# Nanobody substitutions against a bacterial GIY-YIG domain-containing protein

The target is a bacterial GIY-YIG domain-containing protein: MQNREYYLYITMNWYRTVIYVGVTGNLDVRMAQHKSREVNGFTSKYFIDRLVYYETFQYVYDAIEREKQIKRWSRSKKLNLIKTINPKLEDLSTPSR

The starting nanobody, numbered sequentially along its chain, is: QVQLVESGGGLVQPGGSLRLSCVASGFTFAFISSNWFRQAPGKEREFVAGVNLITGIKYYADSVKGRFTVSRDDAKNTVYLQMNSLKPEDTGVYYCKRHDIRYRRHLWGQGTQVTVSS

Co-folded model of the target and the binder:
């Protein structure tokens, strides 16, 4: 088991005009899957695959509850949360682990 | 580099109390969580308690609810685990685990031994 982690995560497109909120048990695999699918002759500008924020959880139910909470928020409130840790809206998926 | 150091473990009788500390030191870091795990001999490491450092929300395993409390001192970059009403089954090595969002990595401390002996 037993260091399994769950992630509430937020991604944005290249232009930072669209926000997506999701949950995953494997953040690295999820982000790699999105990045690899963009190679098919299209620029990554059109996909919502820039990881701008996340939180970690030991229990999946807590991650899901957080996802539901954040999804109800306005765009402004979501951005305010993201900017507490990532004011430049940088893609956090690029650092090596 | 960044290091996590646990302290405050020891030998205590059932019903006693201990306070564990997890201090982070080193270069710039952006921790978003701090969690306590424990491992008894012959058993898997298990989650005990933790805090989301962004929201301040605390989480506890069922086995420790009402007996253990997480707290923090951000000025000292320290997270505490207050353990009250200790039982022999709380015996084990307690580890601090934190997640650094900038480097997208988990860091573990070396562990501190807690022994509850009747």
């Amino acid at each position: 088991m037993q260091n399994r982690e769950y992630y509430l995560y937020i991604t944005m497109n290249w232009y930072r005009t669209v926000i997506y909120v999701g949950v995953t048990g494997n953040l690295d695999v999820r982000m790699a899957q999105h990045k690899s699918r963009e190679v098919n002759g299209f620029t990554s500008k059109y996909f919502i695959d820039r990881l701008v924020y996340y939180e970690t959880f030991q229990y999946v139910y807590d991650a899901i509850e957080r996802e539901k909470q954040i999804k109800r928020w306005s765009r402004s409130k979501k951005l305010n949360l993201i900017k507490t840790i990532n004011p430049k809206l940088e893609d956090l998926s690029t650092p090596s682990r | 580099q960044v290091q996590l150091v646990e302290s405050g473990g020891g030998l205590v009788q059932p019903g006693g109390s201990l306070r564990l500390s997890c201090v982070a030191s080193g270069f710039t870091f952006a921790f978003i969580s701090s969690n306590w795990f424990r491992q008894a001999p012959g058993k898997e490491r298990e989650f005990v308690a933790g805090v989301n450092l962004i929201t301040g929300i605390k989480y506890y395993a069922d086995s420790v609810k009402g007996r253990f409390t997480v707290s923090r001192d951000d000025a000292k970059n320290t997270v505490y685990l207050q353990m009250n009403s200790l039982k022999p089954e709380d015996t084990g090595v307690y580890y601090c685990k934190r997640h650094d969002i900038r480097y997208r990595r988990h860091l573990w401390g070396q562990g501190t031994q807690v022994t509850v002996s009747s």

All structures and all effects of sequence changes are inferred from computational predictions, not measured.

## CDR3 and its neighbours in CDR1 and CDR2

Step 1 combines I54W in CDR2 with R104M in CDR3, and the variant ranks far lower than the starting design. The binder's I54 lies against target Y53 and I85. Its R104 forms a salt bridge with target D28, rests on Y54 and S93, and hydrogen bonds to the backbone of L92 and S93. The variant has no reliable pose. Methionine cannot reproduce arginine's polar contacts and tryptophan may be too bulky, but either could be responsible.

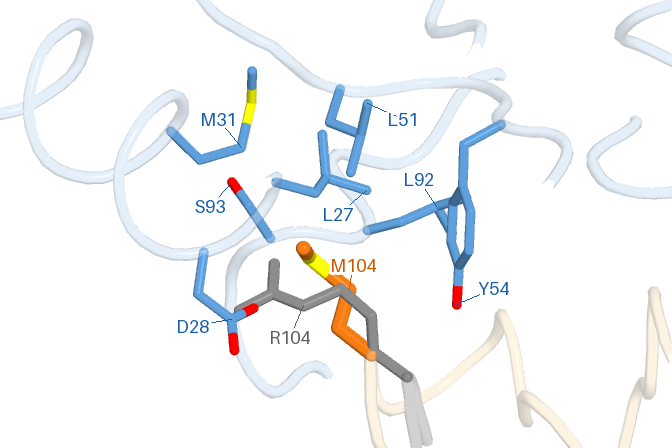
R104M near target D28, Y54, L92 and S93, with the old side chain in gray, the new one in orange and target residues in blue. These views use one predicted model apiece and draw its polar contacts as dashes; a bond that most other predictions lack is treated as absent in the text.

Step 2, I101F in CDR3, gives a better predicted binder. Isoleucine touches target Y54, I85 and L92. Phenylalanine keeps these, extends to Y53 and N86, and adds a backbone hydrogen bond to Y54. Nearby, binder D100 also gains a backbone hydrogen bond to target Y54, A30 meets I85, and R104 trades packing on S93 for L51. The ring probably fills this largely hydrophobic patch more completely and helps seat the loop. This design becomes the incumbent, the best so far, on which further substitutions are made.

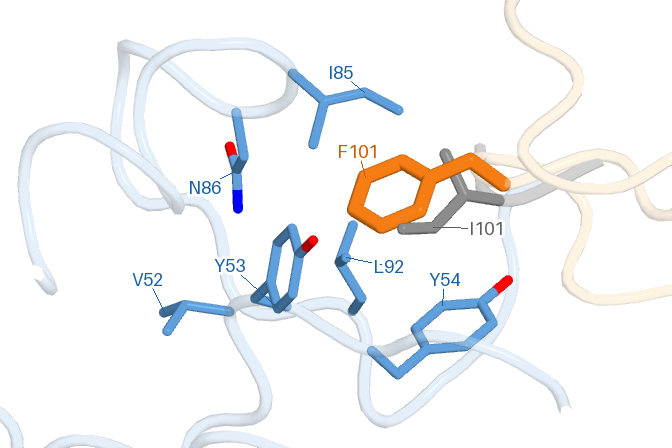
I101F among target Y53, Y54, I85, N86 and L92.

Step 3 pairs N35S in CDR1 with R102L in CDR3, and computed binding goes down sharply. Binder N35 only grazes target Q58, whereas R102 makes a salt bridge with E90 and a hydrogen bond to the I85 backbone. Neither replacement holds a steady contact, and framework F37 loses target Q58. Losing arginine's polar contacts is the likelier cause, though this pair alone cannot establish that.

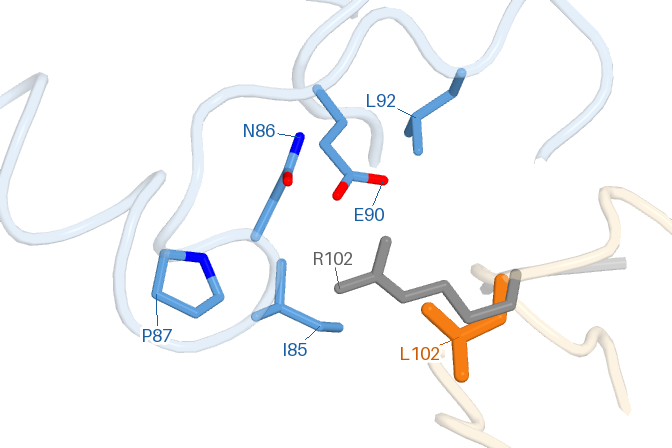
R102L beside target I85, N86 and E90.

In step 4, R104L on its own underperforms badly in silico. The incumbent's arginine lies along target L27, L51, Y54 and L92 while bonding to D28 and the backbone of L92 and S93. Leucine retains only Y54, and binder R102 loses its hydrogen bond to target I85. The site appears to need both a long stem for packing and a charged, hydrogen-bonding tip.

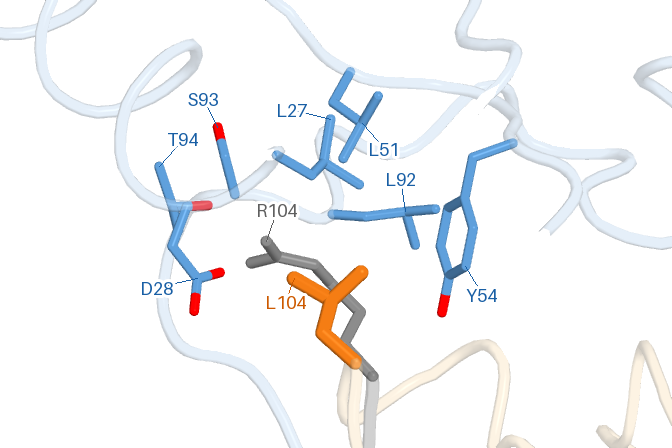
R104L with target L27, D28, L51, Y54, L92 and S93.

Step 5 makes I32V in CDR1 and H99M in CDR3, yielding a much poorer predicted binder. Both original residues sit on target Y54, and H99 also hydrogen bonds to it and touches T56. The variant cannot be placed with confidence. Valine shortens one side chain and methionine removes the other's hydrogen-bonding ring, so both may weaken the hold on that tyrosine.

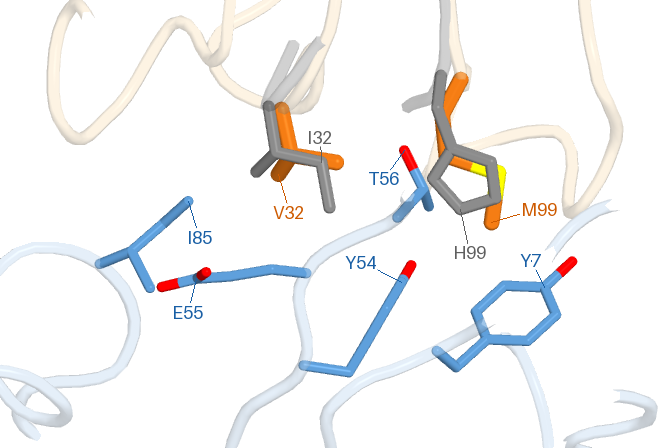
I32V and H99M, laid onto the earlier design's pose, near target Y54, E55 and T56.

With F101K and R102K in CDR3, step 6 ranks far below the incumbent. No dependable pose remains to compare with the packing of F101 or the bonds from R102 to target I85 and E90. Lysine at 101 would put a charge among hydrophobic residues, while at 102 it keeps the charge but loses arginine's broad hydrogen-bonding head. Their separate costs are unknown.

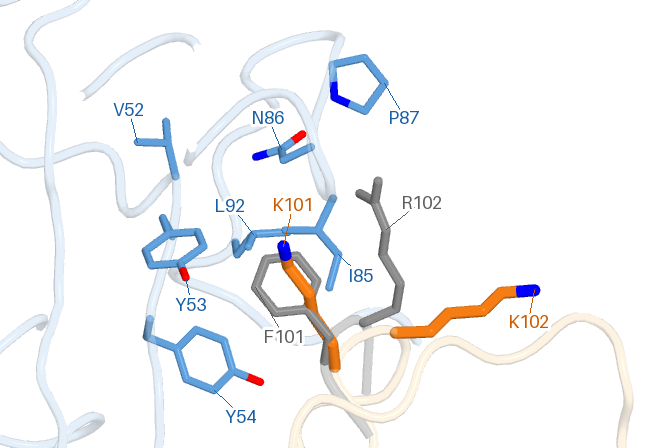
F101K and R102K, laid onto the earlier design's pose, near target Y53, Y54, I85 and L92.

Computed binding also goes down steeply in step 7, with I54L in CDR2 and R104I in CDR3. Binder L54 keeps the contacts with target Y53 and I85. I104 still touches target Y54 and L92, but the D28 salt bridge and the backbone hydrogen bonds are gone. Binder F37 also loses target N3, and R102 its bond to I85. Given step 4, arginine's removal could explain the drop, although I54L is not tested alone.

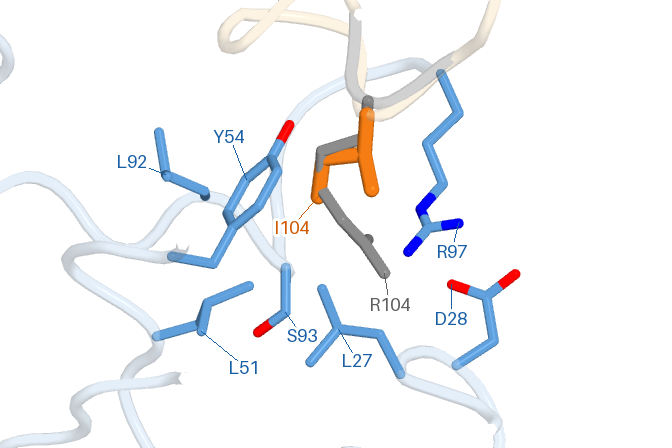
R104I near target D28, Y54, L92 and S93.

Step 8 tries R104G, a far poorer predicted binder. Glycine gives up the whole side chain, with its packing and polar bonds, and the model finds no convincing pose. Together with R104L, this suggests that neither a smaller hydrophobic group nor an empty space can stand in for arginine.

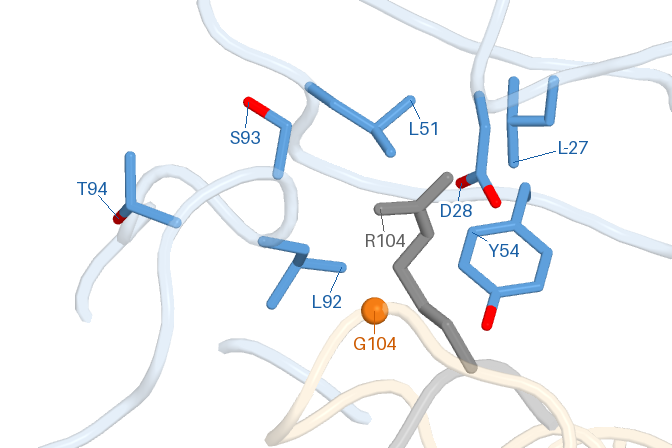
R104G beside target L27, D28, L51, Y54 and L92.

## CDR2 and target D62

Step 9 introduces Y59R in the binder's CDR2 and outperforms the incumbent in silico. The tyrosine rests against target F57 and D62. Arginine leaves F57, lies against the target's own Y59 and D62, and forms a salt bridge with D62. Elsewhere, binder I54 gains target E55, while F37 loses Q58 and R102 loses its I85 hydrogen bond. Pairing a positive charge with the helix's aspartate plausibly outweighs those losses. R59 joins F101 in the incumbent.

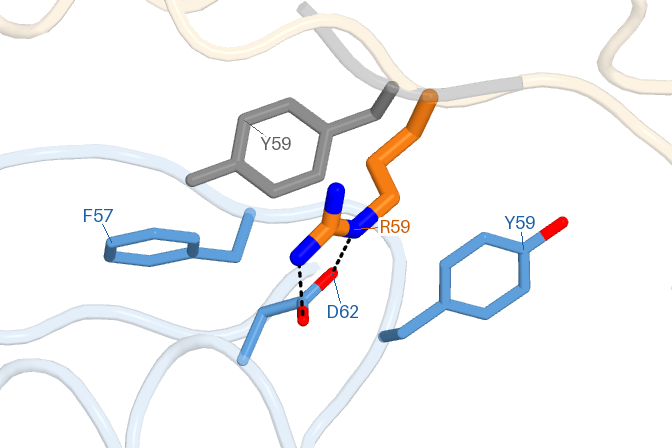
Binder Y59R with target F57, Y59 and D62.

## CDR3, CDR1 and the target's strands

Step 10, F101L in CDR3, ranks lower. Leucine keeps target Y54, I85 and L92 and the backbone hydrogen bond, but no longer reaches Y53 or N86. Binder A30 and D100 lose the contacts they gained in step 2, and new ones, such as a backbone bond between R102 and target S96, evidently do not compensate. With isoleucine and leucine both behind phenylalanine, the ring's size and shape seem to matter beyond hydrophobicity.

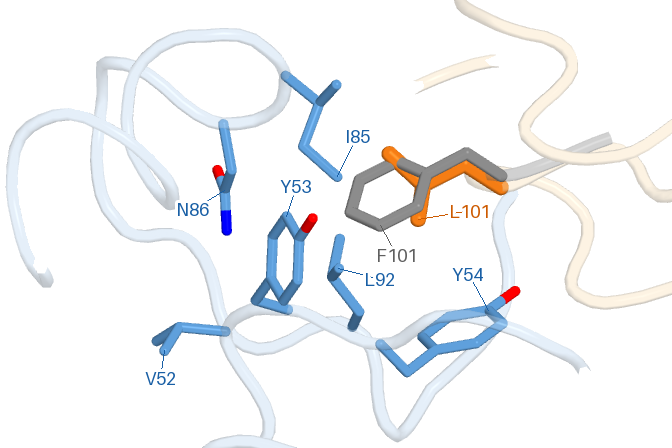
F101L among target Y53, Y54, I85, N86 and L92.

Computed binding goes down with S33T, the CDR1 substitution of step 11. Threonine preserves serine's hydrogen bond to target T56. However, binder N52 and I54 both lose target E55, while Y103 picks up R97. The extra methyl group may nudge neighbouring CDR2 away from the strand, so keeping a residue's own bond does not guarantee a harmless change.

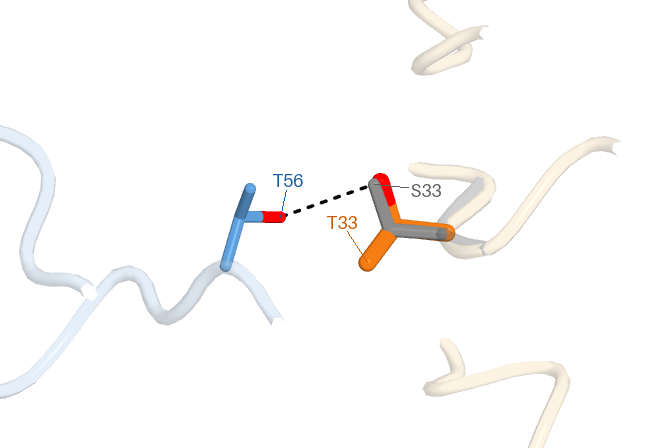
S33T next to target T56.

Step 12 makes N35K in CDR1 and ranks about level with the incumbent, which stays. Where asparagine scarcely reaches target Q58, lysine packs and hydrogen bonds there and forms a salt bridge with E5. Meanwhile, binder H106 loses its hydrogen bond to E5. The lysine may largely be replacing an existing partner of that glutamate, leaving no net benefit.

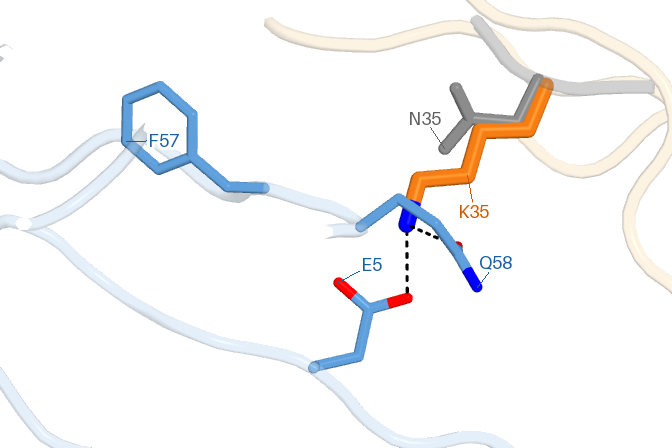
N35K with target E5, F57 and Q58.

Step 13 combines F101K with R102L in CDR3 and underperforms by a wide margin in silico. In the incumbent, F101 covers the patch around target Y54 and I85, and R102 pairs with E90 and lies on L92. The variant has no trustworthy pose. It puts a charge at the hydrophobic position and a hydrophobic group at the charged one, and both mismatches may contribute.

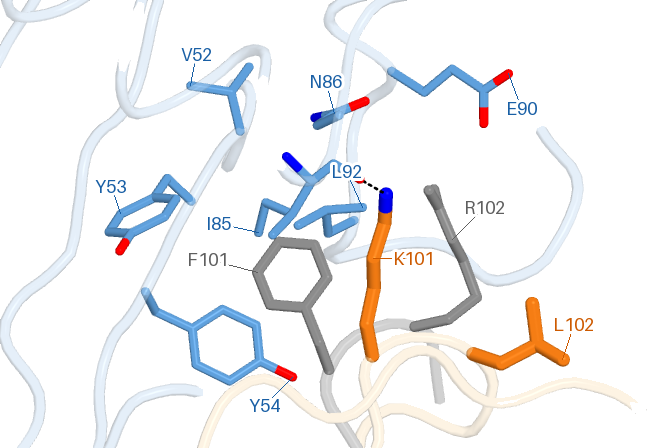
F101K and R102L near target Y54, I85, E90 and L92.

A30Y and S33K, both in CDR1, make step 14 a much poorer predicted binder. Binder A30 touches target I85 and S33 hydrogen bonds to T56, but the variant's placement is too uncertain to assign contacts. Two small residues close to the target become large ones, so crowding is a reasonable guess.

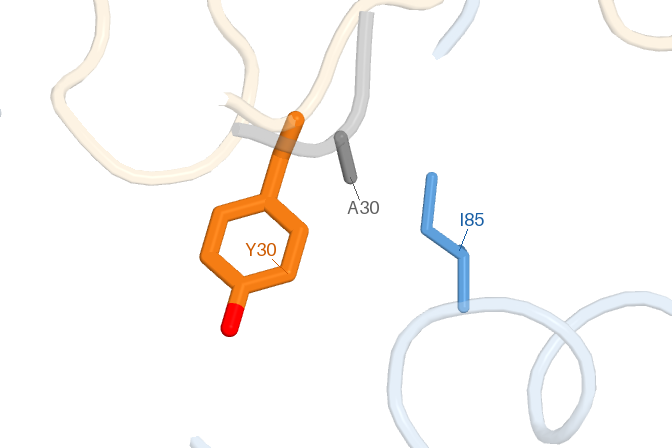
A30Y, laid onto the earlier design's pose, beside target I85.

Step 15, S33Y in CDR1 with I54L in CDR2, ranks far lower too. Beforehand, S33 bonds to target T56 and binder I54 contacts Y53 and E55; afterwards, there is no reliable pose. Since even threonine is unfavourable at 33, tyrosine's bulk is the natural suspect, though the leucine may contribute.

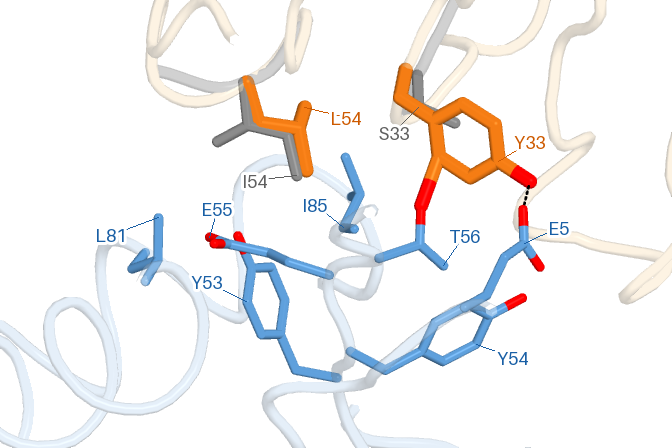
S33Y and I54L near target Y53, E55 and T56.

Step 16 takes N35S alone, and computed binding is essentially unchanged, so the incumbent is retained. The faint contact with target Q58 disappears at no evident cost. This points to R102L as the main problem in step 3, with the caveat that the incumbent has since gained R59.

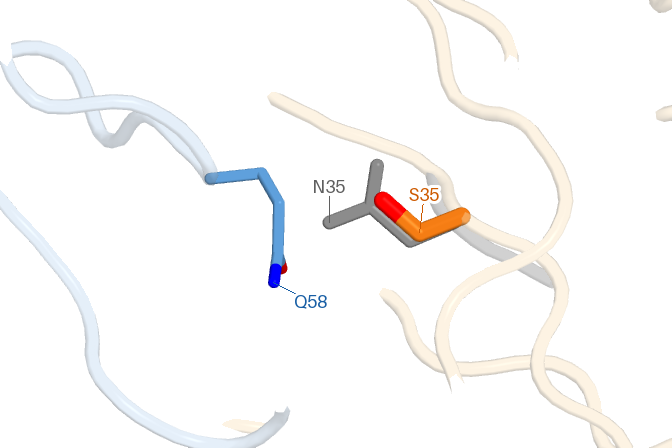
N35S near target Q58.

## CDR3 and the target's two ends

Step 17 brings Y103K and H106N into CDR3, and the variant ranks higher. Binder Y103 only brushes target P95, whereas K103 lies against R97. N106 keeps histidine's hydrogen bond to target E5 without its packing. Binder R102 gains hydrogen bonds to target N86 and, through its backbone, S96. Lysine beside arginine offers no charge complementarity, so the gain may come from the loop settling better against the target's tail. Neither substitution can be credited separately, and both are kept.

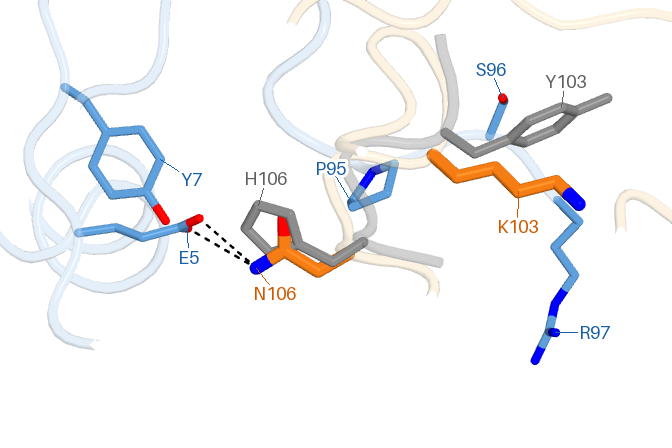
Y103K and H106N with target E5, P95, S96 and R97.

## What this target wants from a binder

The best design overall carries Y59R, I101F, Y103K and H106N, has a confidently modelled interface, and is a far better predicted binder than the start: QVQLVESGGGLVQPGGSLRLSCVASGFTFAFISSNWFRQAPGKEREFVAGVNLITGIKRYADSVKGRFTVSRDDAKNTVYLQMNSLKPEDTGVYYCKRHDFRKRRNLWGQGTQVTVSS

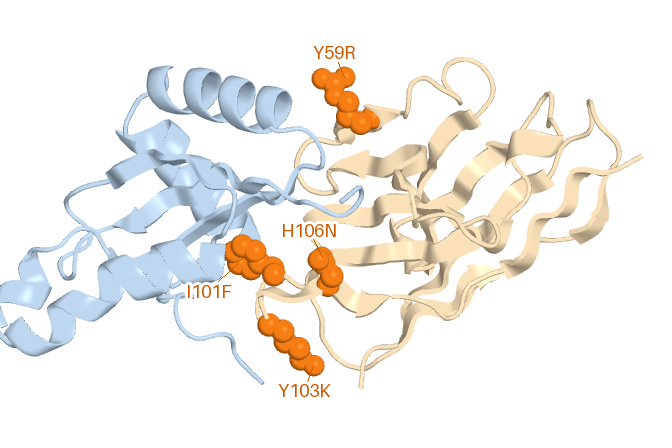
The final complex, with the target in pale blue, the binder in pale orange and side chains that differ from the start as orange spheres.

The predictions favor a CDR3 that combines aromatic packing with well-placed arginines. Binder position 101 prefers phenylalanine to isoleucine or leucine for the patch formed by target Y53, Y54, I85 and L92. Position 104 needs arginine to reach target D28 and the L92 and S93 backbone, and every variant without it ranks far lower. R102, paired with target E90, also looks worth keeping, although it is only replaced alongside other changes.

In CDR2, the predictions favor arginine at 59, opposite target D62. In CDR1, they favor a small serine at 33, bonded to target T56. Binder A30, I32, I54 and H99 are sensible to retain, on the weaker evidence of paired substitutions. K103 and N106 are favored as a pair, while position 35 accepts asparagine, serine or lysine with little predicted difference.

The changes to avoid, by these predictions, are stripping the CDR3 arginines of their polar tips, shrinking or charging position 101, and adding bulk at 33. An added salt bridge is not automatically a gain: the one from R59 accompanies better computed binding, while the one from K35 does not.